Designing a minibinder for the phosphocarrier protein HPr

The target site on bacterial HPr sets small and branched hydrocarbon side chains among arginines, a lysine and exposed backbone groups. A binder must cover the greasy surface while leaving the polar groups either a partner or access to water. The binder here is a helical protein of 89 residues that meets the site with its third and fourth helices.

Target sequence: MQQNTVRIQSEVGLHARPAAQFVKLARQFNSKISVACNGKKVDAKSLVRVLSVGAGKDAEIEITAEGDDEQKAIAALAELIQNNFVEQ

Starting binder sequence: SLRGVLRKVMALVHAPAHKAISMLKEIISAGKKAHRRESFRDREVLAILIQIAKLFLSDLQNATPQEPDGVVAIIDKFLREFVEEVRNN

In silico complex, binder last:
């Protein structure tokens, strides 16, 4: 199991295009991935559930990954958020 | 066209919840067709919309029976806001 806490720098928070990018990336990994914010912990592979977390600008979210690729999953998702959702 | 696809999105927002899956499939199909024929800017918006629609479709197909109305409500709110944002920019 790997965990990382990251702060959302996006002006709109984890919403719209940022949320879709996050969920799309999370789905590329086999690990079970969760996002926790505002006292909620949800499946990171569900766009509806990620949107329901309500992570705004400057919110801290905890990403948890557990599985064969947990290390790669955490690194990729944290990097996406730290780069403010800039696609490569 | 992007305008035609956005019209389909608003139809979903006003439709009964049980039609959401079929209407999301229609939006994905129409979005892909329009994406091949549009300008670069409209293609980017269509690509994002197609991605979002596919994710929502997956959520609805994997939703438990006790949560389908709540899931559709979140989808409707998001899509309404998305259309408004696109039309104002």
């Amino acid at each position: 199991m790997q965990q990382n806490t990251v702060r959302i720098q996006s002006e709109v928070g984890l919403h719209a295009r940022p949320a879709a990018q996050f969920v799309k990336l999370a789905r590329q990994f086999n690990s079970k991935i969760s996002v926790a914010c505002n006292g909620k912990k949800v499946d990171a592979k569900s766009l509806v559930r990620v949107l329901s977390v309500g992570a705004g600008k400057d919110a801290e979210i905890e990403i948890t990954a557990e599985g064969d690729d947990e290390q790669k999953a955490i690194a990729a998702l944290a990097e996406l958020i730290q780069n403010n959702f800039v696609e490569q | 066209s992007l305008r035609g696809v956005l019209r389909k999105v608003m139809a979903l927002v006003h439709a009964p919840a049980h039609k959401a899956i079929s209407m999301l499939k229609e939006i994905i199909s129409a979005g892909k067709k329009a994406h091949r024929r549009e300008s670069f800017r409209d293609r980017e918006v269509l690509a994002i919309l197609i991605q979002i629609a596919k994710l929502f479709l997956s959520d609805l197909q994997n939703a438990t029976p006790q949560e389908p109305d709540g899931v559709v409500a979140i989808i409707d709110k998001f899509l309404r806001e998305f259309v408004e944002e696109v039309r104002n920019n």

All structures are predicted, and the binding outcomes are computed from them rather than measured. Each variant is compared with its parent, the best design up to that point.

1. Could D59L with I74E give the binder a tighter hold on HPr? No, the predicted hold is looser. Binder Asp59 forms a salt bridge with target Arg27 and hydrogen bonds with target Ser46 and the backbone of Leu47 and Val48, while binder Ile74 rests on that valine. Leucine cannot supply those bonds, and glutamate brings charge to a greasy contact. The variant has no reliable pose, and either mutation could be responsible.

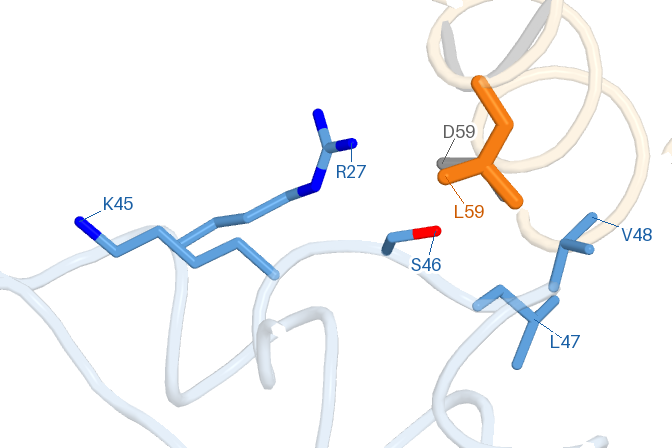
D59L laid onto the parent's pose, with the old side chain gray, the new one orange, and target residues including Arg27, Ser46 and Val48 blue. Dashes in these pictures mark polar contacts in a single prediction; the text counts only contacts that most of the models share.

2. Would the variant with L55M and E81F bind more weakly than the parent, or more strongly? More weakly, the prediction suggests. Binder Leu55, on helix 3, nestles among target Ala20, Val23, Arg27 and Leu47, whereas Glu81, on helix 4, only grazes target His15. Flexible methionine may fill leucine's place less well, but the paired mutations and an uncertain pose leave the cause open.

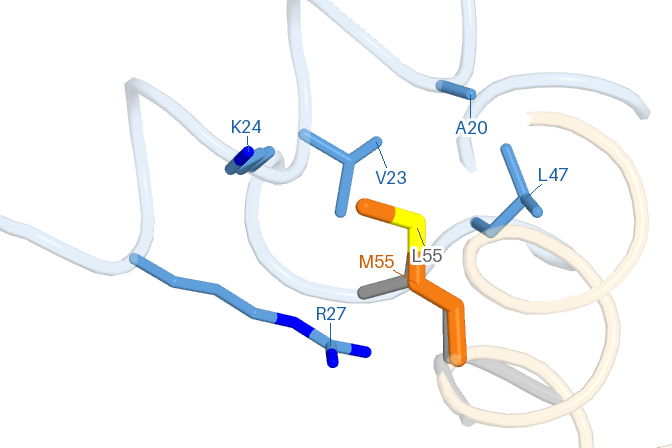
L55M among target Ala20, Val23, Lys24, Arg27 and Leu47.

3. Can I order F56V without worrying about losing binding? No, predicted binding drops sharply. Binder Phe56, on helix 3, covers the hydrophobic cluster of target Leu47, Val48 and Leu51. Valine is probably too short to span it, and the variant cannot be placed on HPr with confidence.

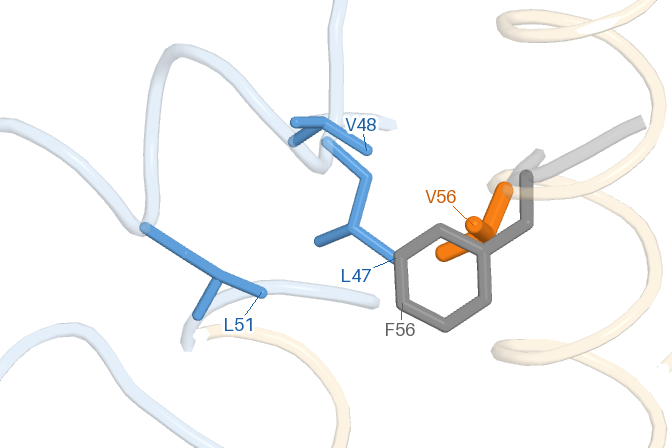
F56V beside target Leu47, Val48 and Leu51.

4. Could E44D tighten the binder's hold? No, the modelled hold stays similar, and the parent is kept. Neither glutamate nor the shorter aspartate at this helix 3 position keeps a steady contact with HPr, and the charge is unchanged.

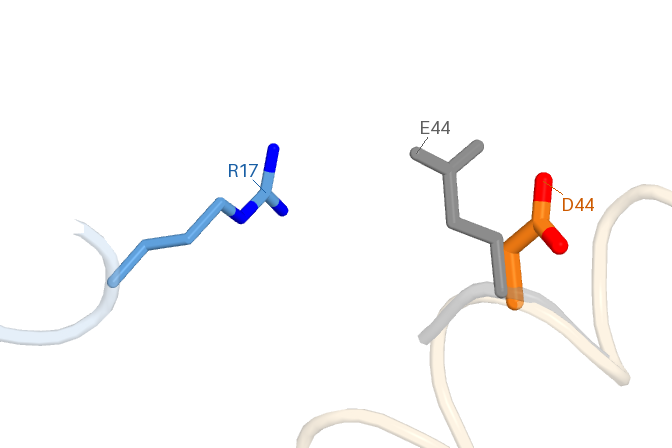
E44D shown with target Arg17.

5. Would V71Y with I74F weaken binding or strengthen it? It is predicted to weaken greatly. Binder Val71 and Ile74, on helix 4, both lean on target Val48. Two aromatic rings may crowd a spot that held compact side chains, though no dependable pose emerges to confirm this or separate their effects.

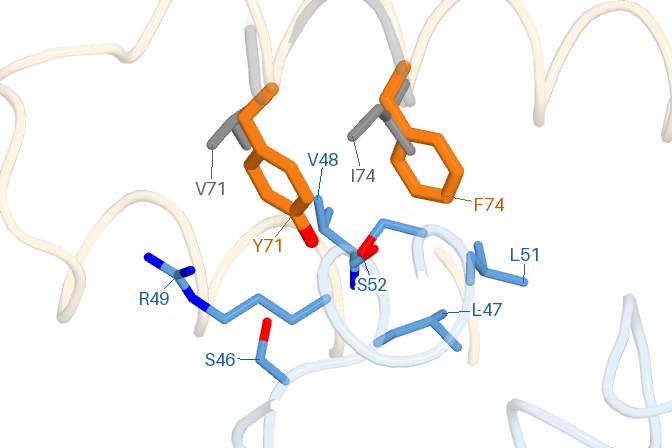
V71Y and I74F laid onto the parent's pose near target Val48, Arg49, Leu51 and Ser52.

6. Can I order I48S without risking binding? Yes, binding is expected to improve, and this variant becomes the parent. Binder Ile48, on helix 3, lies against target Arg17; serine hydrogen bonds to it instead. A small hydroxyl-bearing side chain seems to suit this charged neighbour, and the gain comes even though binder Glu67 loses its salt bridge with target Arg49.

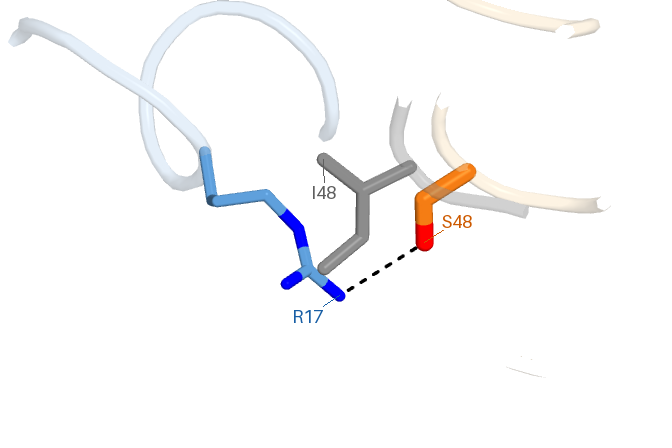
I48S beside target Arg17.

7. Could S48N with D59E give a firmer grip? No, the computed grip is far looser, with no trustworthy pose. Binder Ser48 bonds to target Arg17, and binder Asp59 to target Arg27, Ser46 and the adjoining backbone. Both replacements stay polar but reach farther. Hydrogen bonds depend on distance and angle, so either could upset the fit.

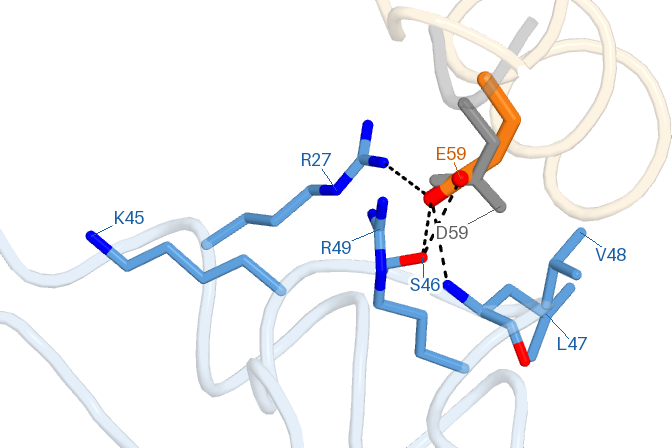
D59E near target Arg27, Ser46, Leu47 and Val48.

8. Would I74E alone bind more weakly than the parent, or more strongly? More weakly, according to the model. Binder Ile74 contacts both Val48 and Leu51 of the target in this parent, and glutamate keeps only Val48. Reduced hydrophobic cover and the cost of drawing a carboxylate out of water are plausible causes.

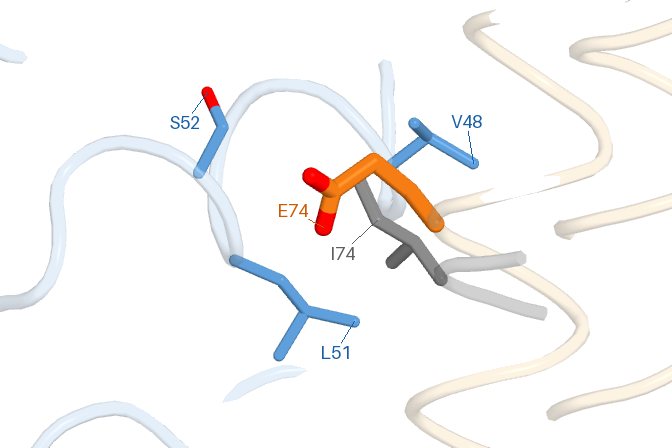
I74E beside target Val48, Leu51 and Ser52.

9. Can I order I74K and expect to keep binding? No, a large drop is predicted. Lysine replaces the isoleucine touching target Val48 and Leu51, and the binder's placement becomes uncertain. Since both charges fare worse at binder position 74, the site appears to prefer a nonpolar side chain.

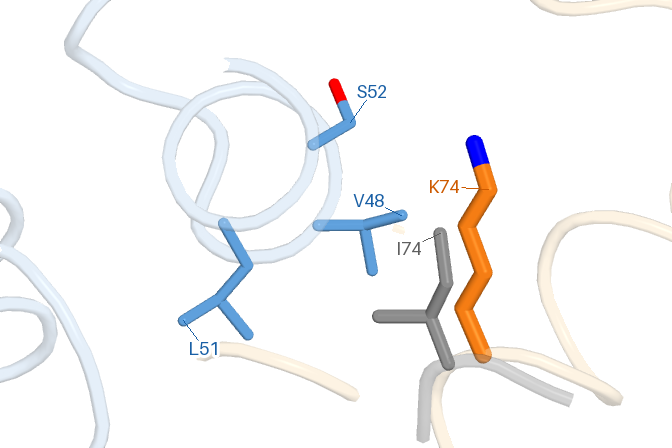
I74K beside target Val48, Leu51 and Ser52.

10. Could I74F with F78M secure a tighter hold? No, the predicted hold is much looser. On helix 4, binder Ile74 meets target Val48 and Leu51, and binder Phe78 meets target Ala16 and Leu51. Both replacements are hydrophobic, which suggests that shape matters too. No convincing pose is found, and neither mutation can be singled out.

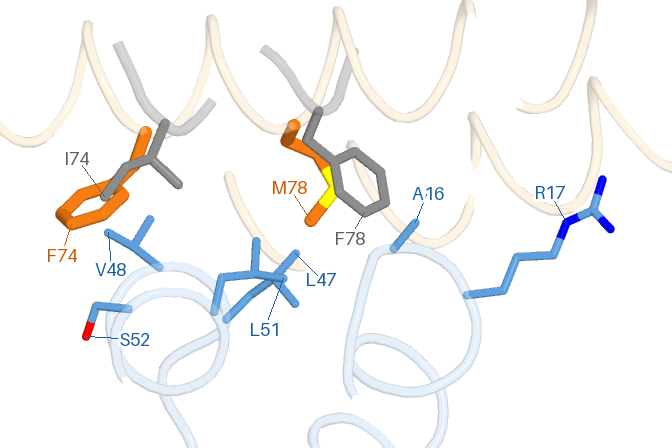
I74F and F78M near target Ala16, Arg17, Val48 and Leu51.

11. Would the F78A variant bind more weakly or more strongly? Far more strongly, by prediction, and it becomes the parent. Binder Phe78 presses on target Ala16 and Leu51, which alanine hardly reaches. Meanwhile binder Ile52, on helix 3, gains contact with target Ala16 and Arg17. One reading is that the bulky ring keeps the neighbouring helix from settling onto HPr.

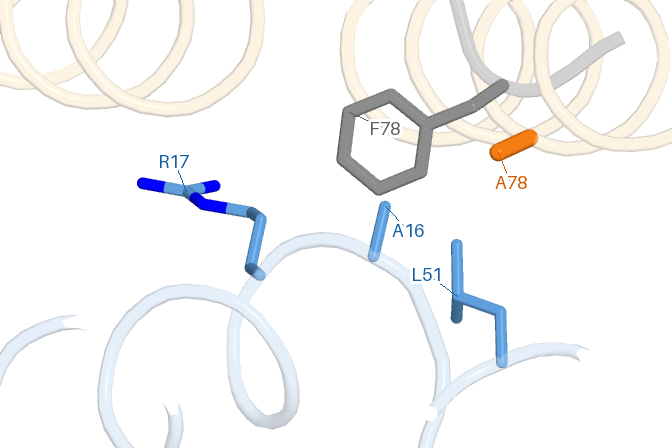
F78A near target Ala16, Arg17 and Leu51.

12. Can I order S48W with S58N without losing binding? No, binding is expected to drop. Binder Ser48 and Ser58 hydrogen bond to target Arg17 and Arg27, respectively. Tryptophan instead spreads over target Arg17, Ala20 and Gln21, while asparagine only brushes Arg27. Binder Ile52 gains target Ala20, but it and binder Phe82 both lose Arg17. The new packing apparently fails to repay these losses.

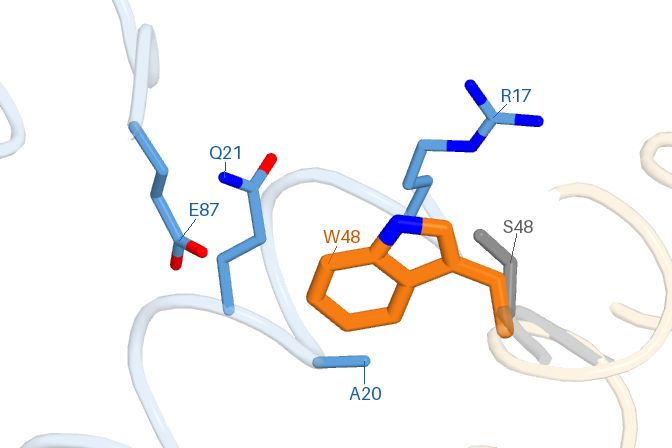
S48W with target Arg17, Ala20, Gln21 and Glu87.

13. Could S58Q with D59W strengthen the hold? No, the modelled hold is far looser, and the pose is unreliable. Binder Ser58 and Asp59 both engage target Arg27, and the aspartate also bonds to target Ser46 and the backbone beside it. Bulky tryptophan cannot reproduce a carboxylate's bonds, a likely cost, although glutamine may contribute too.

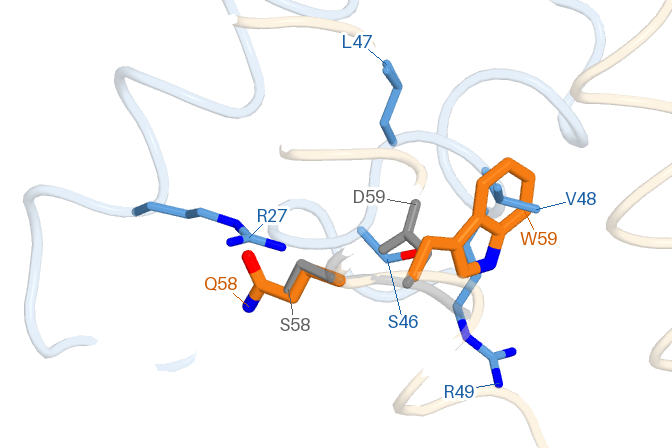
S58Q and D59W laid onto the parent's pose near target Arg27, Ser46, Leu47 and Val48.

14. Would I52M with T64S bind less well than the parent, or better? Less well, the calculation indicates. Binder Ile52 touches target Ala16 and Arg17, whereas methionine retains only Ala16. Binder position 64 lies in a loop and makes no lasting contact as threonine or serine. The lost arginine contact is a plausible cause, but the mutations are not tested separately.

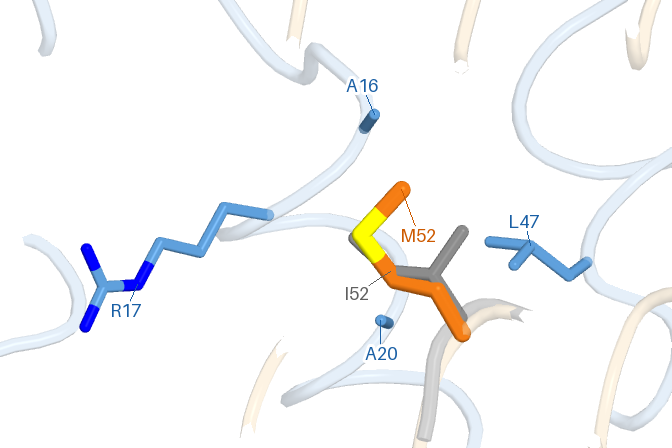
I52M near target Ala16, Arg17, Ala20 and Leu47.

15. Can I order F56L without sacrificing binding? No, predicted binding falls. Leucine keeps target Leu47 but gives up target Val48 and Leu51, both of which binder Phe56 reaches. Together with the earlier valine result, this suggests that the cluster needs the breadth of the ring.

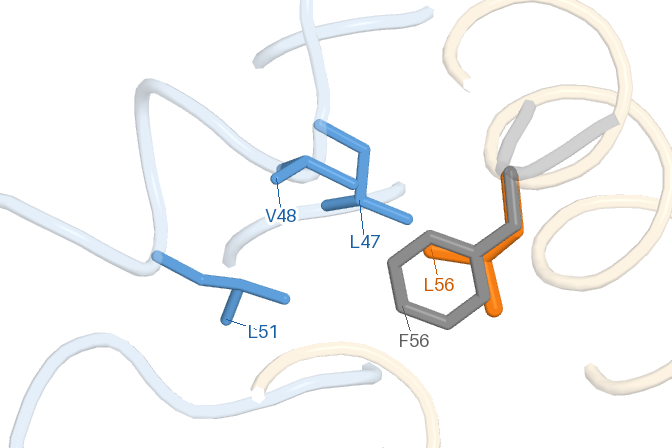
F56L beside target Leu47, Val48 and Leu51.

16. Could Q51L with V71H give a tighter hold? Yes, the predicted hold is tighter, and both mutations pass into the parent. Binder Gln51, on helix 3, rests on target Lys24; leucine adds packing on target Ala20, and may suit that methyl group and lysine's hydrocarbon stem. Binder His71 touches target Val48 as valine does, and binder Glu67 regains its salt bridge with target Arg49. Credit belongs to the pair.

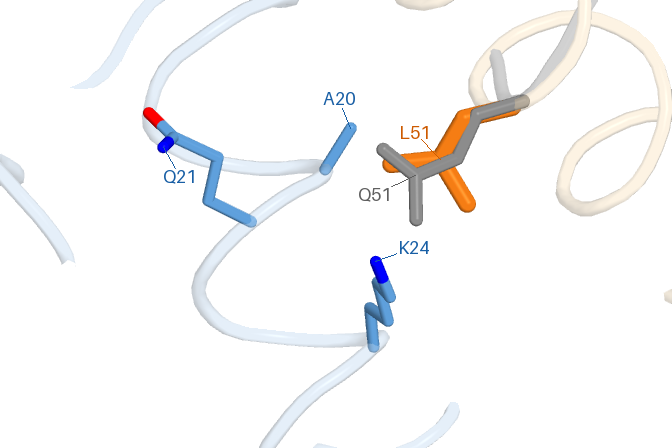
Q51L beside target Ala20, Gln21 and Lys24.

17. Would F56V with A78L bind more weakly or more strongly? Far more weakly, in the model. Binder Val56 merely skims target Leu47, abandoning the cluster that phenylalanine covers. Binder Leu78 makes fuller contact with target Ala16 and Leu51 than alanine does, but binder Ile52 loses target Arg17. Earlier results at both positions suggest that each mutation could contribute.

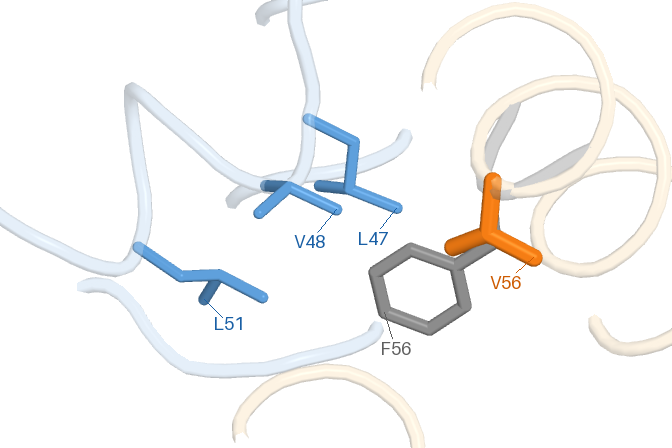
F56V with target Leu47, Val48 and Leu51.

18. Can I order E44R without worrying about binding? Yes, computed binding holds about steady, though the mutation is not carried forward. Glutamate and arginine at binder position 44 each make only glancing contact with target Arg17, which may be why reversing the charge matters so little.

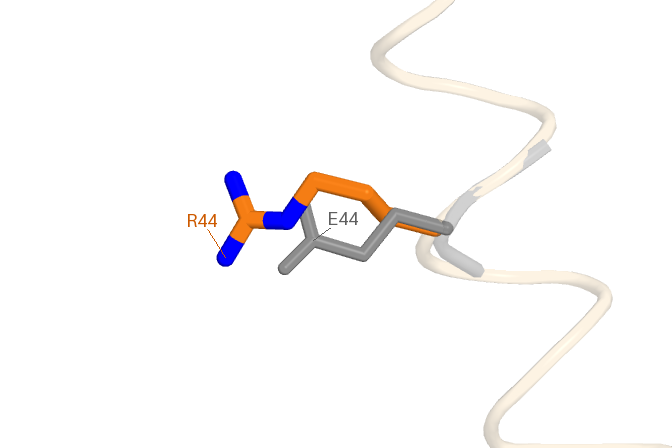
E44R, with no target residue close enough to be drawn.

19. Could F40G with P68F tighten the hold? Yes, a tighter hold is predicted, and both mutations are kept. Binder position 40 is in a loop and position 68 is on helix 4, and neither touches HPr consistently before or after. Binder Ile74 also loses a contact with target Ser52. The contacts do not explain this gain.

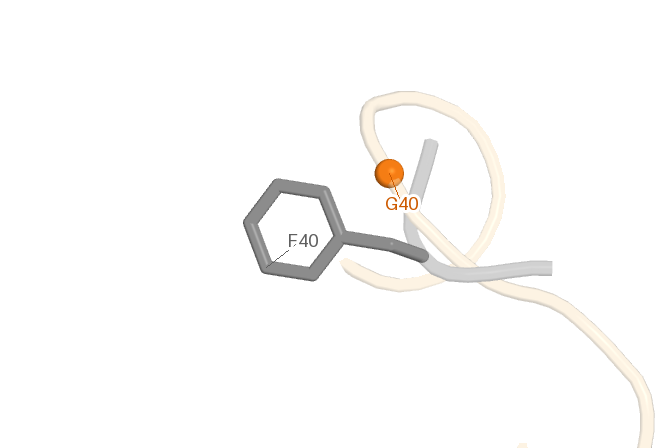
F40G, with no target residue close enough to be drawn.

The best design overall carries F40G, I48S, Q51L, P68F, V71H and F78A. It ranks far above the start in predicted binding, and its interface is modelled with confidence.

Final binder sequence: SLRGVLRKVMALVHAPAHKAISMLKEIISAGKKAHRRESGRDREVLASLILIAKLFLSDLQNATPQEFDGHVAIIDKALREFVEEVRNN

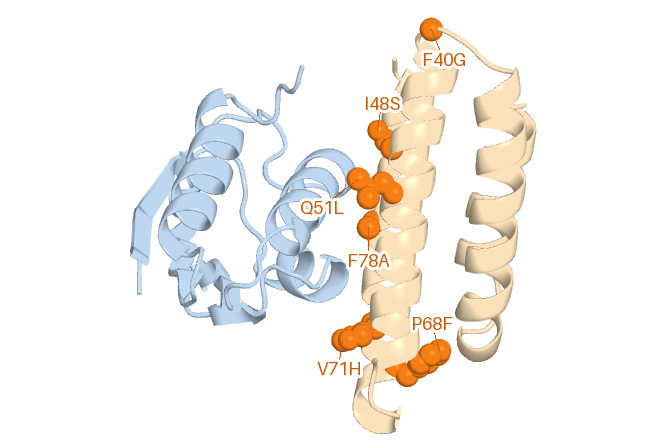
The final complex, with HPr pale blue, the binder pale orange and the side chains that differ from the start as orange spheres.

The predictions favor a hydrophobic centre of well-matched shape. Binder position 56 does best with phenylalanine spanning target Leu47, Val48 and Leu51, next to binder Leu55, which fits among target Ala20, Val23, Arg27 and Leu47. Binder Ile52 covers target Ala16 and Arg17, apparently helped by a small residue at position 78, and binder Leu51 lies on target Ala20 and Lys24. From helix 4, binder His71, Ile74 and Ile75 gather around target Val48.

Around that centre, the predictions favor short polar side chains on helix 3: aspartate at binder position 59 for target Ser46 and the backbone of Leu47 and Val48, and serines at binder positions 48 and 58 for target Arg17 and Arg27. The aspartate's earlier salt bridge is absent from the final interface. Binder Glu67 pairs with target Arg49, binder Phe82 rests on target Arg17, and binder Glu85 hydrogen bonds to target His15, though no variant tests these three directly.

In the binder, the predictions argue against charge at position 74, smaller aliphatic side chains at 56 and a bulky ring at 78. Replacing Asp59 or putting phenylalanine at 74 also fares poorly, although that evidence comes only from paired mutations. Position 44 appears to tolerate either charge.